# Antibody substitutions against an Lrp/AsnC family regulator

A lone phenylalanine sits among charged and aliphatic side chains in a mostly helical site on the target, an Lrp/AsnC family transcriptional regulator from Thermoprotei. The binder is an antibody Fv. All structures and binding outcomes here come from computation, and none has been measured.

Target sequence: MPIYNVYIVSYDEKFIEEVERELSRLSRILKKSRSIVVKSLYYYRVECQGEEELGSALKRLVDVGVISWAKVERTMG

Starting Fv: VH: QVQLVQSGAEVKKPGASVKVSCKAFGYTFTSYQIHWVRQAPGQGLEWVGWIQPNSGKTNYAQKFQGRVTMTRDTSISTAYMELSRLRSDDTAVYYCARFGFSSPGDNIWGQGTMVTVSS VL: DIQMTQSPSSVSASVGDRVTIACRASESVRKLFNWYQQRPGKAPQLLIYAASKLASGVPSRFSGSGSGTDFTLTINSLQPEDFATYYCQQFFSYPWTFGGGTKLEIK

Binder residues are marked VH or VL and numbered sequentially along each chain; unmarked residues belong to the target. Each mutant is built on and compared with the parent, the best design so far.

## VH p.Gln52Asp

Problem: VH Gln52, in CDR-H2, lies against target Arg21 and hydrogen-bonds to it. What does aspartate do here?

Solution: The mutant is a far better predicted binder and becomes the parent. VH Asp52 still touches Arg21, without the hydrogen bond, and VH Trp50 joins it there, although VH Lys57 also nears that positive charge. An acid probably suits the arginine's surroundings, even with no salt bridge modelled.

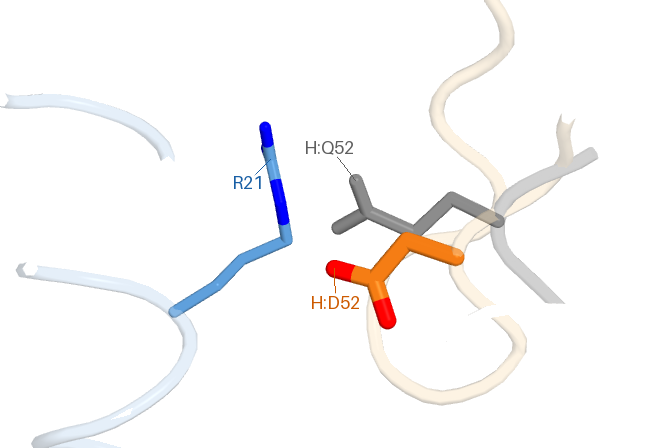
VH p.Gln52Asp beside Arg21, with the old side chain gray, the new one orange and target residues blue. Throughout, dashed lines are the polar contacts of just the one model drawn; only those that persist from model to model count as bonds in the text.

## VH p.Phe101Ala + VL p.Leu32Phe

Problem: In CDR-H3, VH Phe101 contacts Phe15, Glu18, Glu22 and Val66. In CDR-L1, VL Leu32 meets Phe15 and Val64. What if the first loses a ring and the second gains one?

Solution: The calculation strongly disfavors the pair and finds no reliable binding arrangement. Alanine may leave a cavity, or the added ring may crowd Phe15.

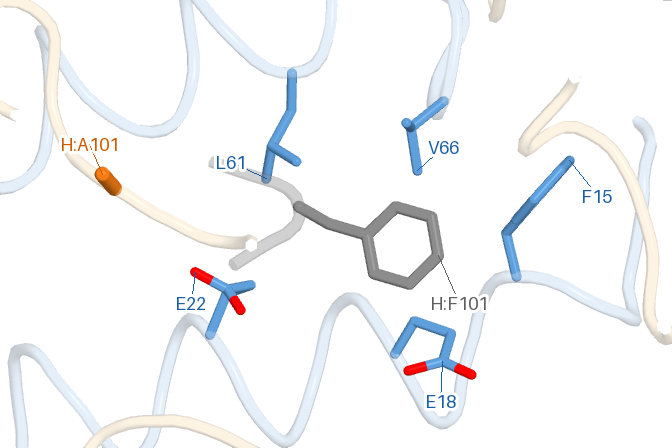
VH p.Phe101Ala overlaid on the parent's pose, with Phe15, Glu18, Glu22, Leu61 and Val66.

## VH p.Ser102Phe + VH p.Ser103Lys

Problem: In CDR-H3, VH Ser102 hydrogen-bonds to Glu22 and, through its backbone, to Arg60, while touching Ala57 and Leu61. VH Ser103 grazes Arg60. How do phenylalanine and lysine fare?

Solution: Together they are predicted to be harmful. VH Phe102 reaches Glu18, Glu22 and Leu61 but forfeits the hydrogen bonds to Glu22, and VH Lys103 puts a positive charge against Arg60. Either could account for the loss.

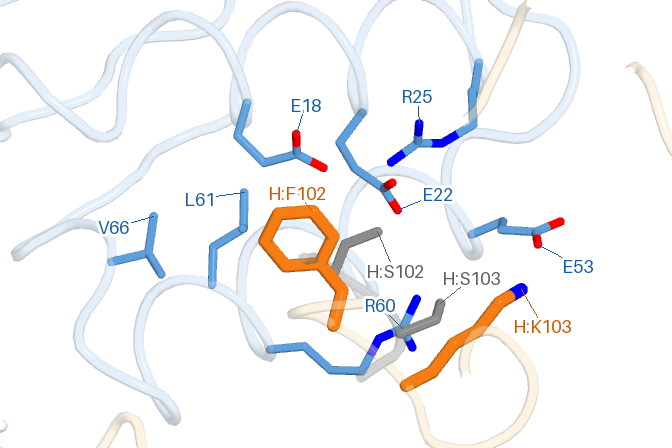
VH p.Ser102Phe + VH p.Ser103Lys among target residues including Glu18, Glu22, Arg60 and Leu61.

## VH p.Phe101Met + VL p.Lys31Leu

Problem: VH Phe101 rests on Phe15, Glu18, Glu22 and Val66, while VL Lys31 of CDR-L1 only brushes Val64. What follows from methionine and leucine?

Solution: This is a much poorer predicted binder, with no dependable placement on the target. Flexible methionine may not fill the space as a flat ring does, though the VL substitution could also contribute.

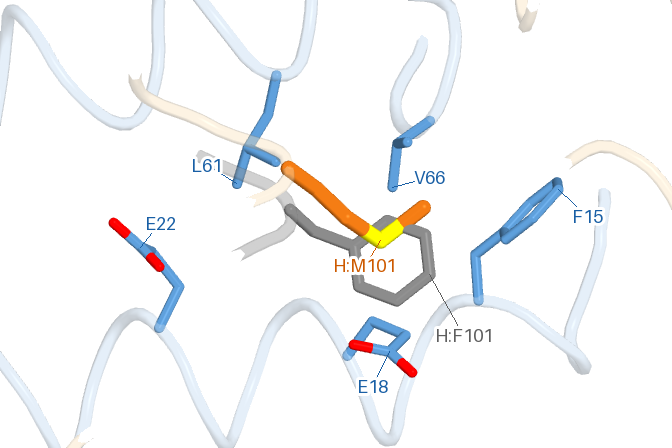
VH p.Phe101Met with Phe15, Glu18, Glu22, Leu61 and Val66.

## VH p.Gly100Val + VL p.Arg30Ser

Problem: VH Gly100 in CDR-H3 hardly reaches Glu22. VL Arg30 in CDR-L1 forms a salt bridge with Asp12 and a hydrogen bond to the Gly65 backbone. What do valine and serine bring?

Solution: The predicted harm is large, and the complex is too uncertain to interpret. Serine is uncharged and probably too short for the arginine's contacts; valine's share is unknown.

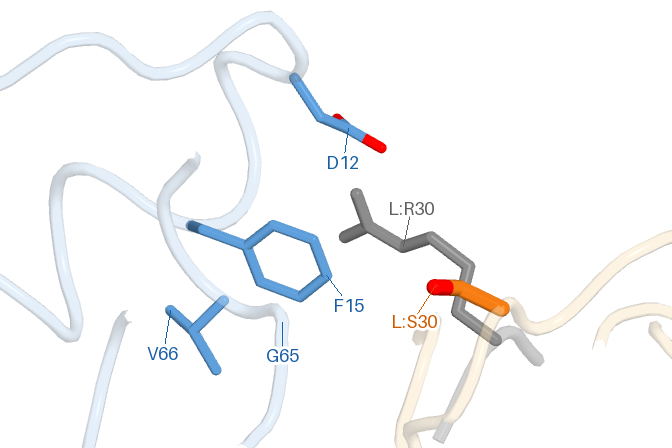
VL p.Arg30Ser near Asp12, Phe15, Gly65 and Val66.

## VH p.Ser103Asp

Problem: VH Ser103 makes only marginal contact with Arg60. Does aspartate change the prediction?

Solution: Yes, it is favored by the calculation and carried forward. VH Asp103 still only skims Arg60, and contacts elsewhere are both gained and lost, so they offer no clear explanation. Longer-range attraction to Arg60 is plausible and fits the poorer result of the mutant with lysine here.

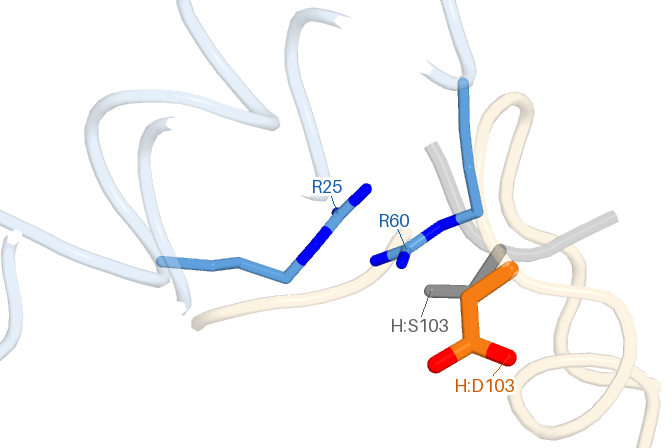
VH p.Ser103Asp with Arg25 and Arg60.

## VH p.Phe101Ile + VH p.Asp106His

Problem: VH Phe101 now lies against Phe15, Glu18 and Val66, and VH Asp106, also in CDR-H3, sits near the like charge of Glu22. How do isoleucine and histidine compare?

Solution: They make a far poorer predicted binder. VH His106 removes the charge conflict but has no stable target contact, while VH Ile101 keeps Glu18 and Val66 and loses Phe15. Losing the contact between the two rings may outweigh any electrostatic relief.

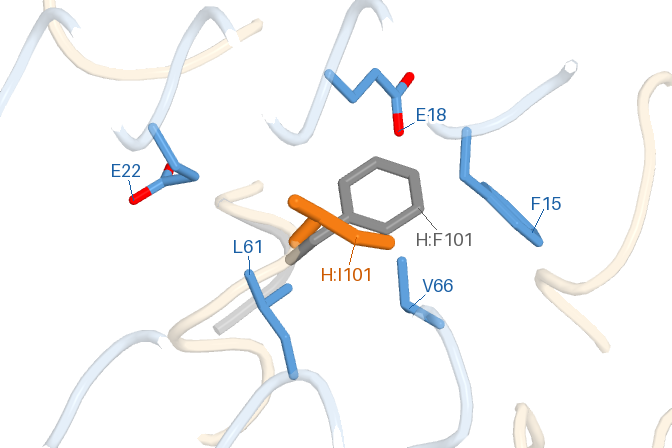
VH p.Phe101Ile amid Phe15, Glu18, Glu22, Leu61 and Val66.

## VL p.Arg30Phe + VL p.Lys31Arg

Problem: VL Arg30 engages Asp12 and Gly65, and VL Lys31 now hydrogen-bonds to the Asp63 backbone. What happens with a ring at the first position and arginine at the second?

Solution: The pair is heavily disfavored, and no trustworthy complex is modelled. An arginine next door apparently cannot stand in for the one facing Asp12.

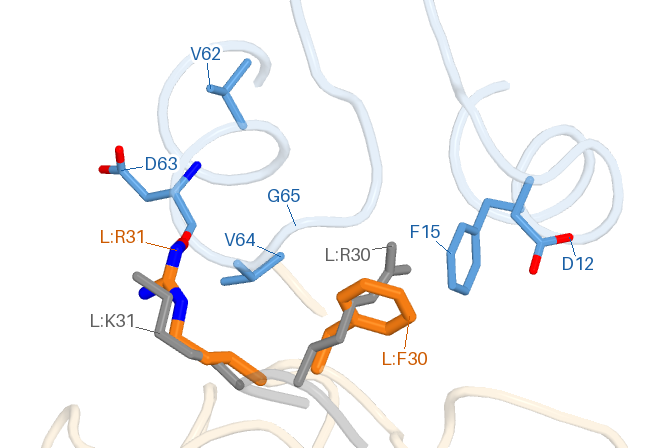
VL p.Arg30Phe + VL p.Lys31Arg with target residues including Asp12, Phe15, Asp63 and Gly65.

## VL p.Arg30Met

Problem: Methionine is long and flexible like arginine, but neutral. How does it serve at VL Arg30, the partner of Asp12 and Gly65?

Solution: This single substitution is predicted to be very harmful, leaving the Fv's position uncertain. Length alone seems insufficient, which points to arginine's charged, hydrogen-bonding tip.

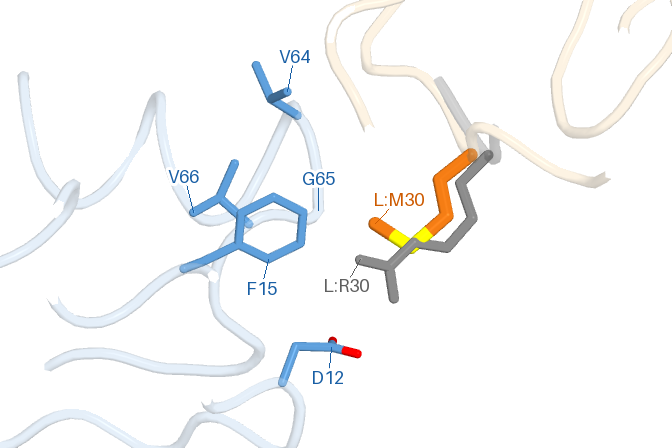
VL p.Arg30Met overlaid on the parent's pose, with Asp12, Phe15, Val64, Gly65 and Val66.

## VH p.Gln33Asp + VH p.Gly100Thr

Problem: VH Gln33 in CDR-H1 leans on Arg21, and VH Gly100 lightly touches Glu22 and Arg25. What is the effect of aspartate and threonine?

Solution: The result is a better predicted binder and the new parent. VH Asp33 forms salt bridges with Arg21 and Arg25, and VH Thr100 hydrogen-bonds to Glu22. VH Asp52 also gains a bridge to Arg25, while VL Arg30 releases Gly65. Matching the two arginines with acids probably helps, but neither substitution can be credited alone.

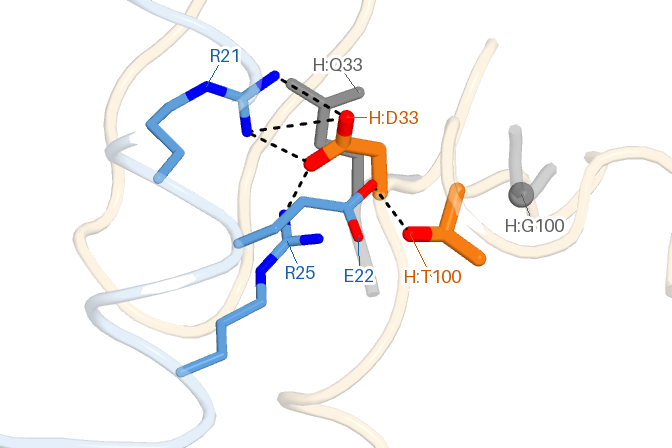
VH p.Gln33Asp + VH p.Gly100Thr with Arg21, Glu22 and Arg25, the old binder overlaid on the new pose.

## VL p.Arg30Leu + VL p.Ser93Gln

Problem: VL Arg30 retains its salt bridge with Asp12, and VL Ser93 in CDR-L3 just reaches Lys14. Where do leucine and glutamine leave the design?

Solution: The calculation disfavors this mutant. VL Gln93 gains a hydrogen bond to Lys14, but VL Leu30 makes no lasting target contact. The new bond apparently does not repay the lost salt bridge.

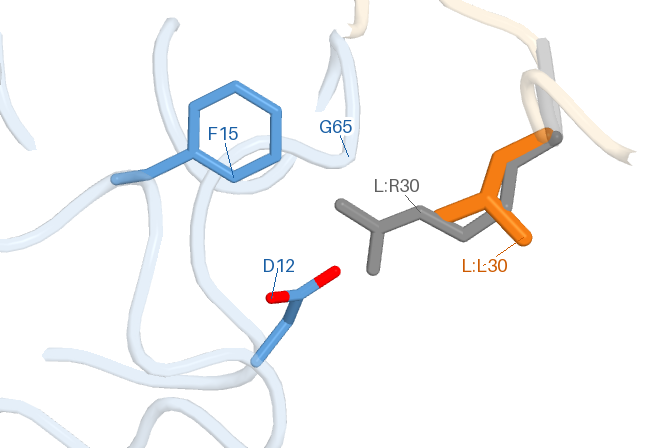
VL p.Arg30Leu near Asp12, Phe15 and Gly65.

## VH p.Asn54Arg

Problem: VH Asn54 in CDR-H2 rests against Arg25. What does an arginine do in its place?

Solution: It is predicted to be harmless, with no clear gain, so the parent stays. VH Arg54 touches both Ser24 and Arg25. Its flexible side chain may keep the two positive charges apart.

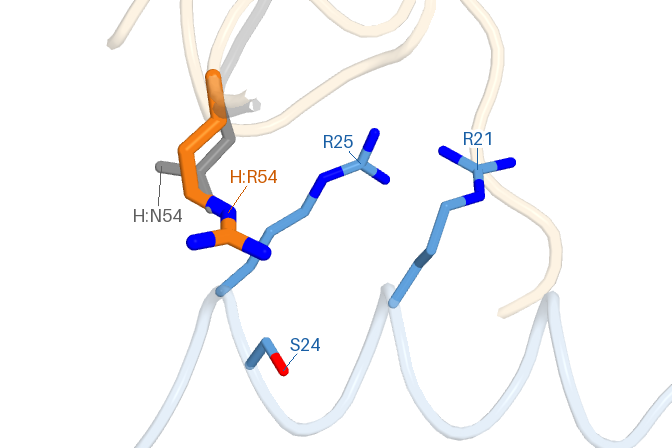
VH p.Asn54Arg with Arg21, Ser24 and Arg25.

## VH p.Asp52Arg

Problem: VH Asp52 forms salt bridges with Arg21 and Arg25, on a helix that also carries Glu17 and Glu18. What comes of reversing its charge?

Solution: A poorer predicted binder results. VH Arg52 pairs with both glutamates but lies close to Arg21. The original bridges vanish, as does the one from VH Asp33 to Arg25. The acidic cluster around the target's arginines seems worth more than the new pairings.

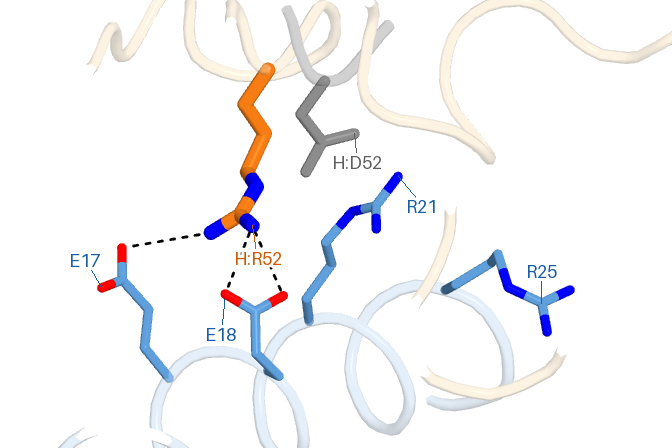
VH p.Asp52Arg facing Glu17, Glu18, Arg21 and Arg25.

## VH p.Trp50Glu + VL p.Tyr94Lys

Problem: VH Trp50 in CDR-H2 lies against Arg21, and VL Tyr94 in CDR-L3 hydrogen-bonds to Glu18. What if each takes the charge opposite to its partner's?

Solution: The combination is predicted to be harmful. Both salt bridges form, but VH Glu50 also sits near Glu18, and VL Lys94 near Arg21. With opposite target charges a helical turn apart, each attraction probably brings a repulsion, and the tryptophan's packing is lost too.

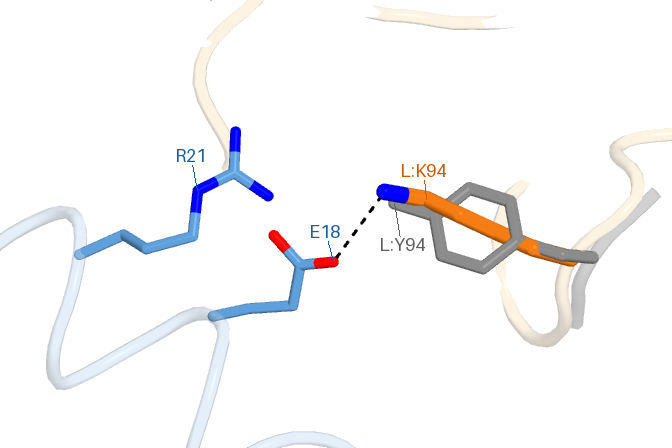
VL p.Tyr94Lys beside Glu18 and Arg21.

## VH p.Ser31Tyr

Problem: VH Ser31 in CDR-H1 makes glancing contact with Arg25. How does the larger tyrosine fare?

Solution: The calculation is essentially indifferent, and the parent is kept. VH Tyr31 contacts Arg25 and Leu26 and adds a backbone hydrogen bond to Arg25. These contacts may be too peripheral to matter.

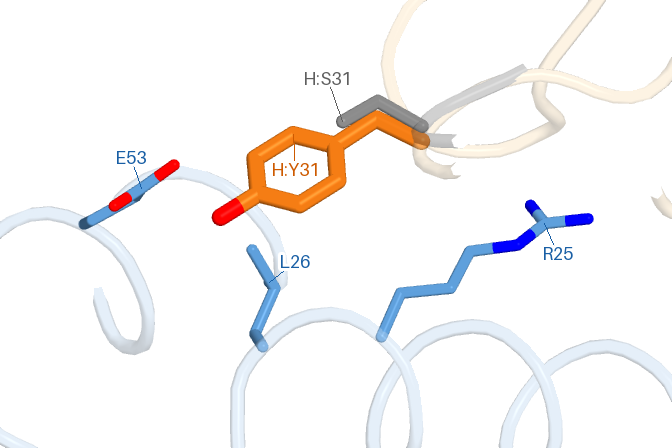
VH p.Ser31Tyr with Arg25, Leu26 and Glu53.

## VL p.Phe92Glu

Problem: VL Phe92 in CDR-L3 covers Lys14 and Phe15. What does glutamate do there?

Solution: It is disfavored by the calculation. VL Glu92 gains a salt bridge and a backbone hydrogen bond with Lys14, but loses Phe15 and approaches the negative Asp12. Nonpolar cover for Phe15 likely suits this spot better than an acid.

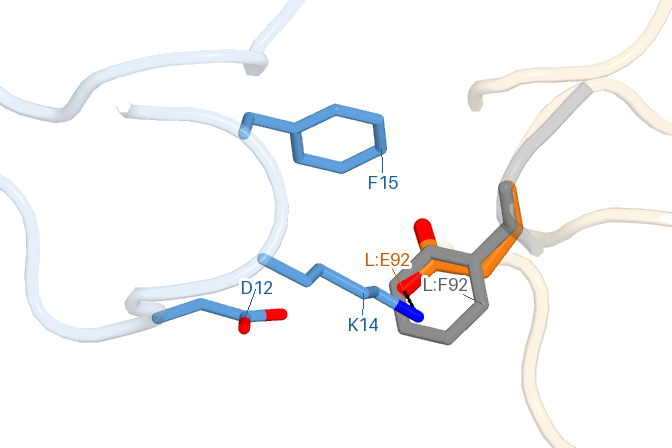
VL p.Phe92Glu near Asp12, Lys14 and Phe15.

## VH p.Asp52Ser + VH p.Thr100Gly

Problem: VH Asp52 pairs with Arg21 and Arg25, and VH Thr100 hydrogen-bonds to Glu22. What happens with serine and glycine?

Solution: The mutant is a far poorer predicted binder. VH Ser52 scarcely meets Arg21, VH Gly100 only grazes Glu22, and VH Asp33 loses its bridge to Arg25. These polar contacts may support one another, though the two substitutions' effects cannot be separated.

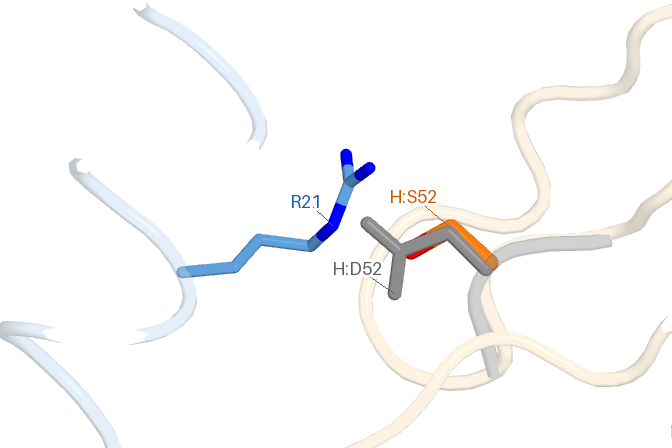
VH p.Asp52Ser beside Arg21, the old binder overlaid on the new pose.

## What the predictions favor

The best design in the series carries VH p.Gln33Asp + VH p.Gln52Asp + VH p.Gly100Thr + VH p.Ser103Asp. It is a far better predicted binder than the start, with a confidently modelled interface.

Its sequence: VH: QVQLVQSGAEVKKPGASVKVSCKAFGYTFTSYDIHWVRQAPGQGLEWVGWIDPNSGKTNYAQKFQGRVTMTRDTSISTAYMELSRLRSDDTAVYYCARFTFSDPGDNIWGQGTMVTVSS VL: DIQMTQSPSSVSASVGDRVTIACRASESVRKLFNWYQQRPGKAPQLLIYAASKLASGVPSRFSGSGSGTDFTLTINSLQPEDFATYYCQQFFSYPWTFGGGTKLEIK

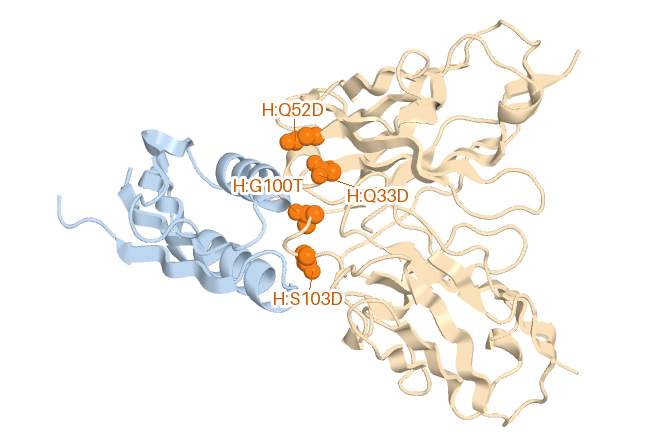
The whole final complex, with the target pale blue, the binder pale orange and side chains that differ from the start as orange spheres.

The predictions favor acids at VH 33 and VH 52 facing Arg21 and Arg25, with VH Trp50 alongside, and another acid at VH 103 near Arg60. Small hydroxyl side chains at VH 100 and VH 102 supply hydrogen bonds to Glu22. Phenylalanines at VH 101 and VL 92 cover Phe15, and arginine at VL 30 pairs with Asp12. VH 31 and VH 54 accept the larger residues tried, without clear benefit.

The calculations argue against giving up those rings, making VL 30 neutral, or placing positive charges beside Arg21 or Arg60. On this closely mixed surface, a new salt bridge is a poor predicted trade when it also brings like charges together or displaces existing packing.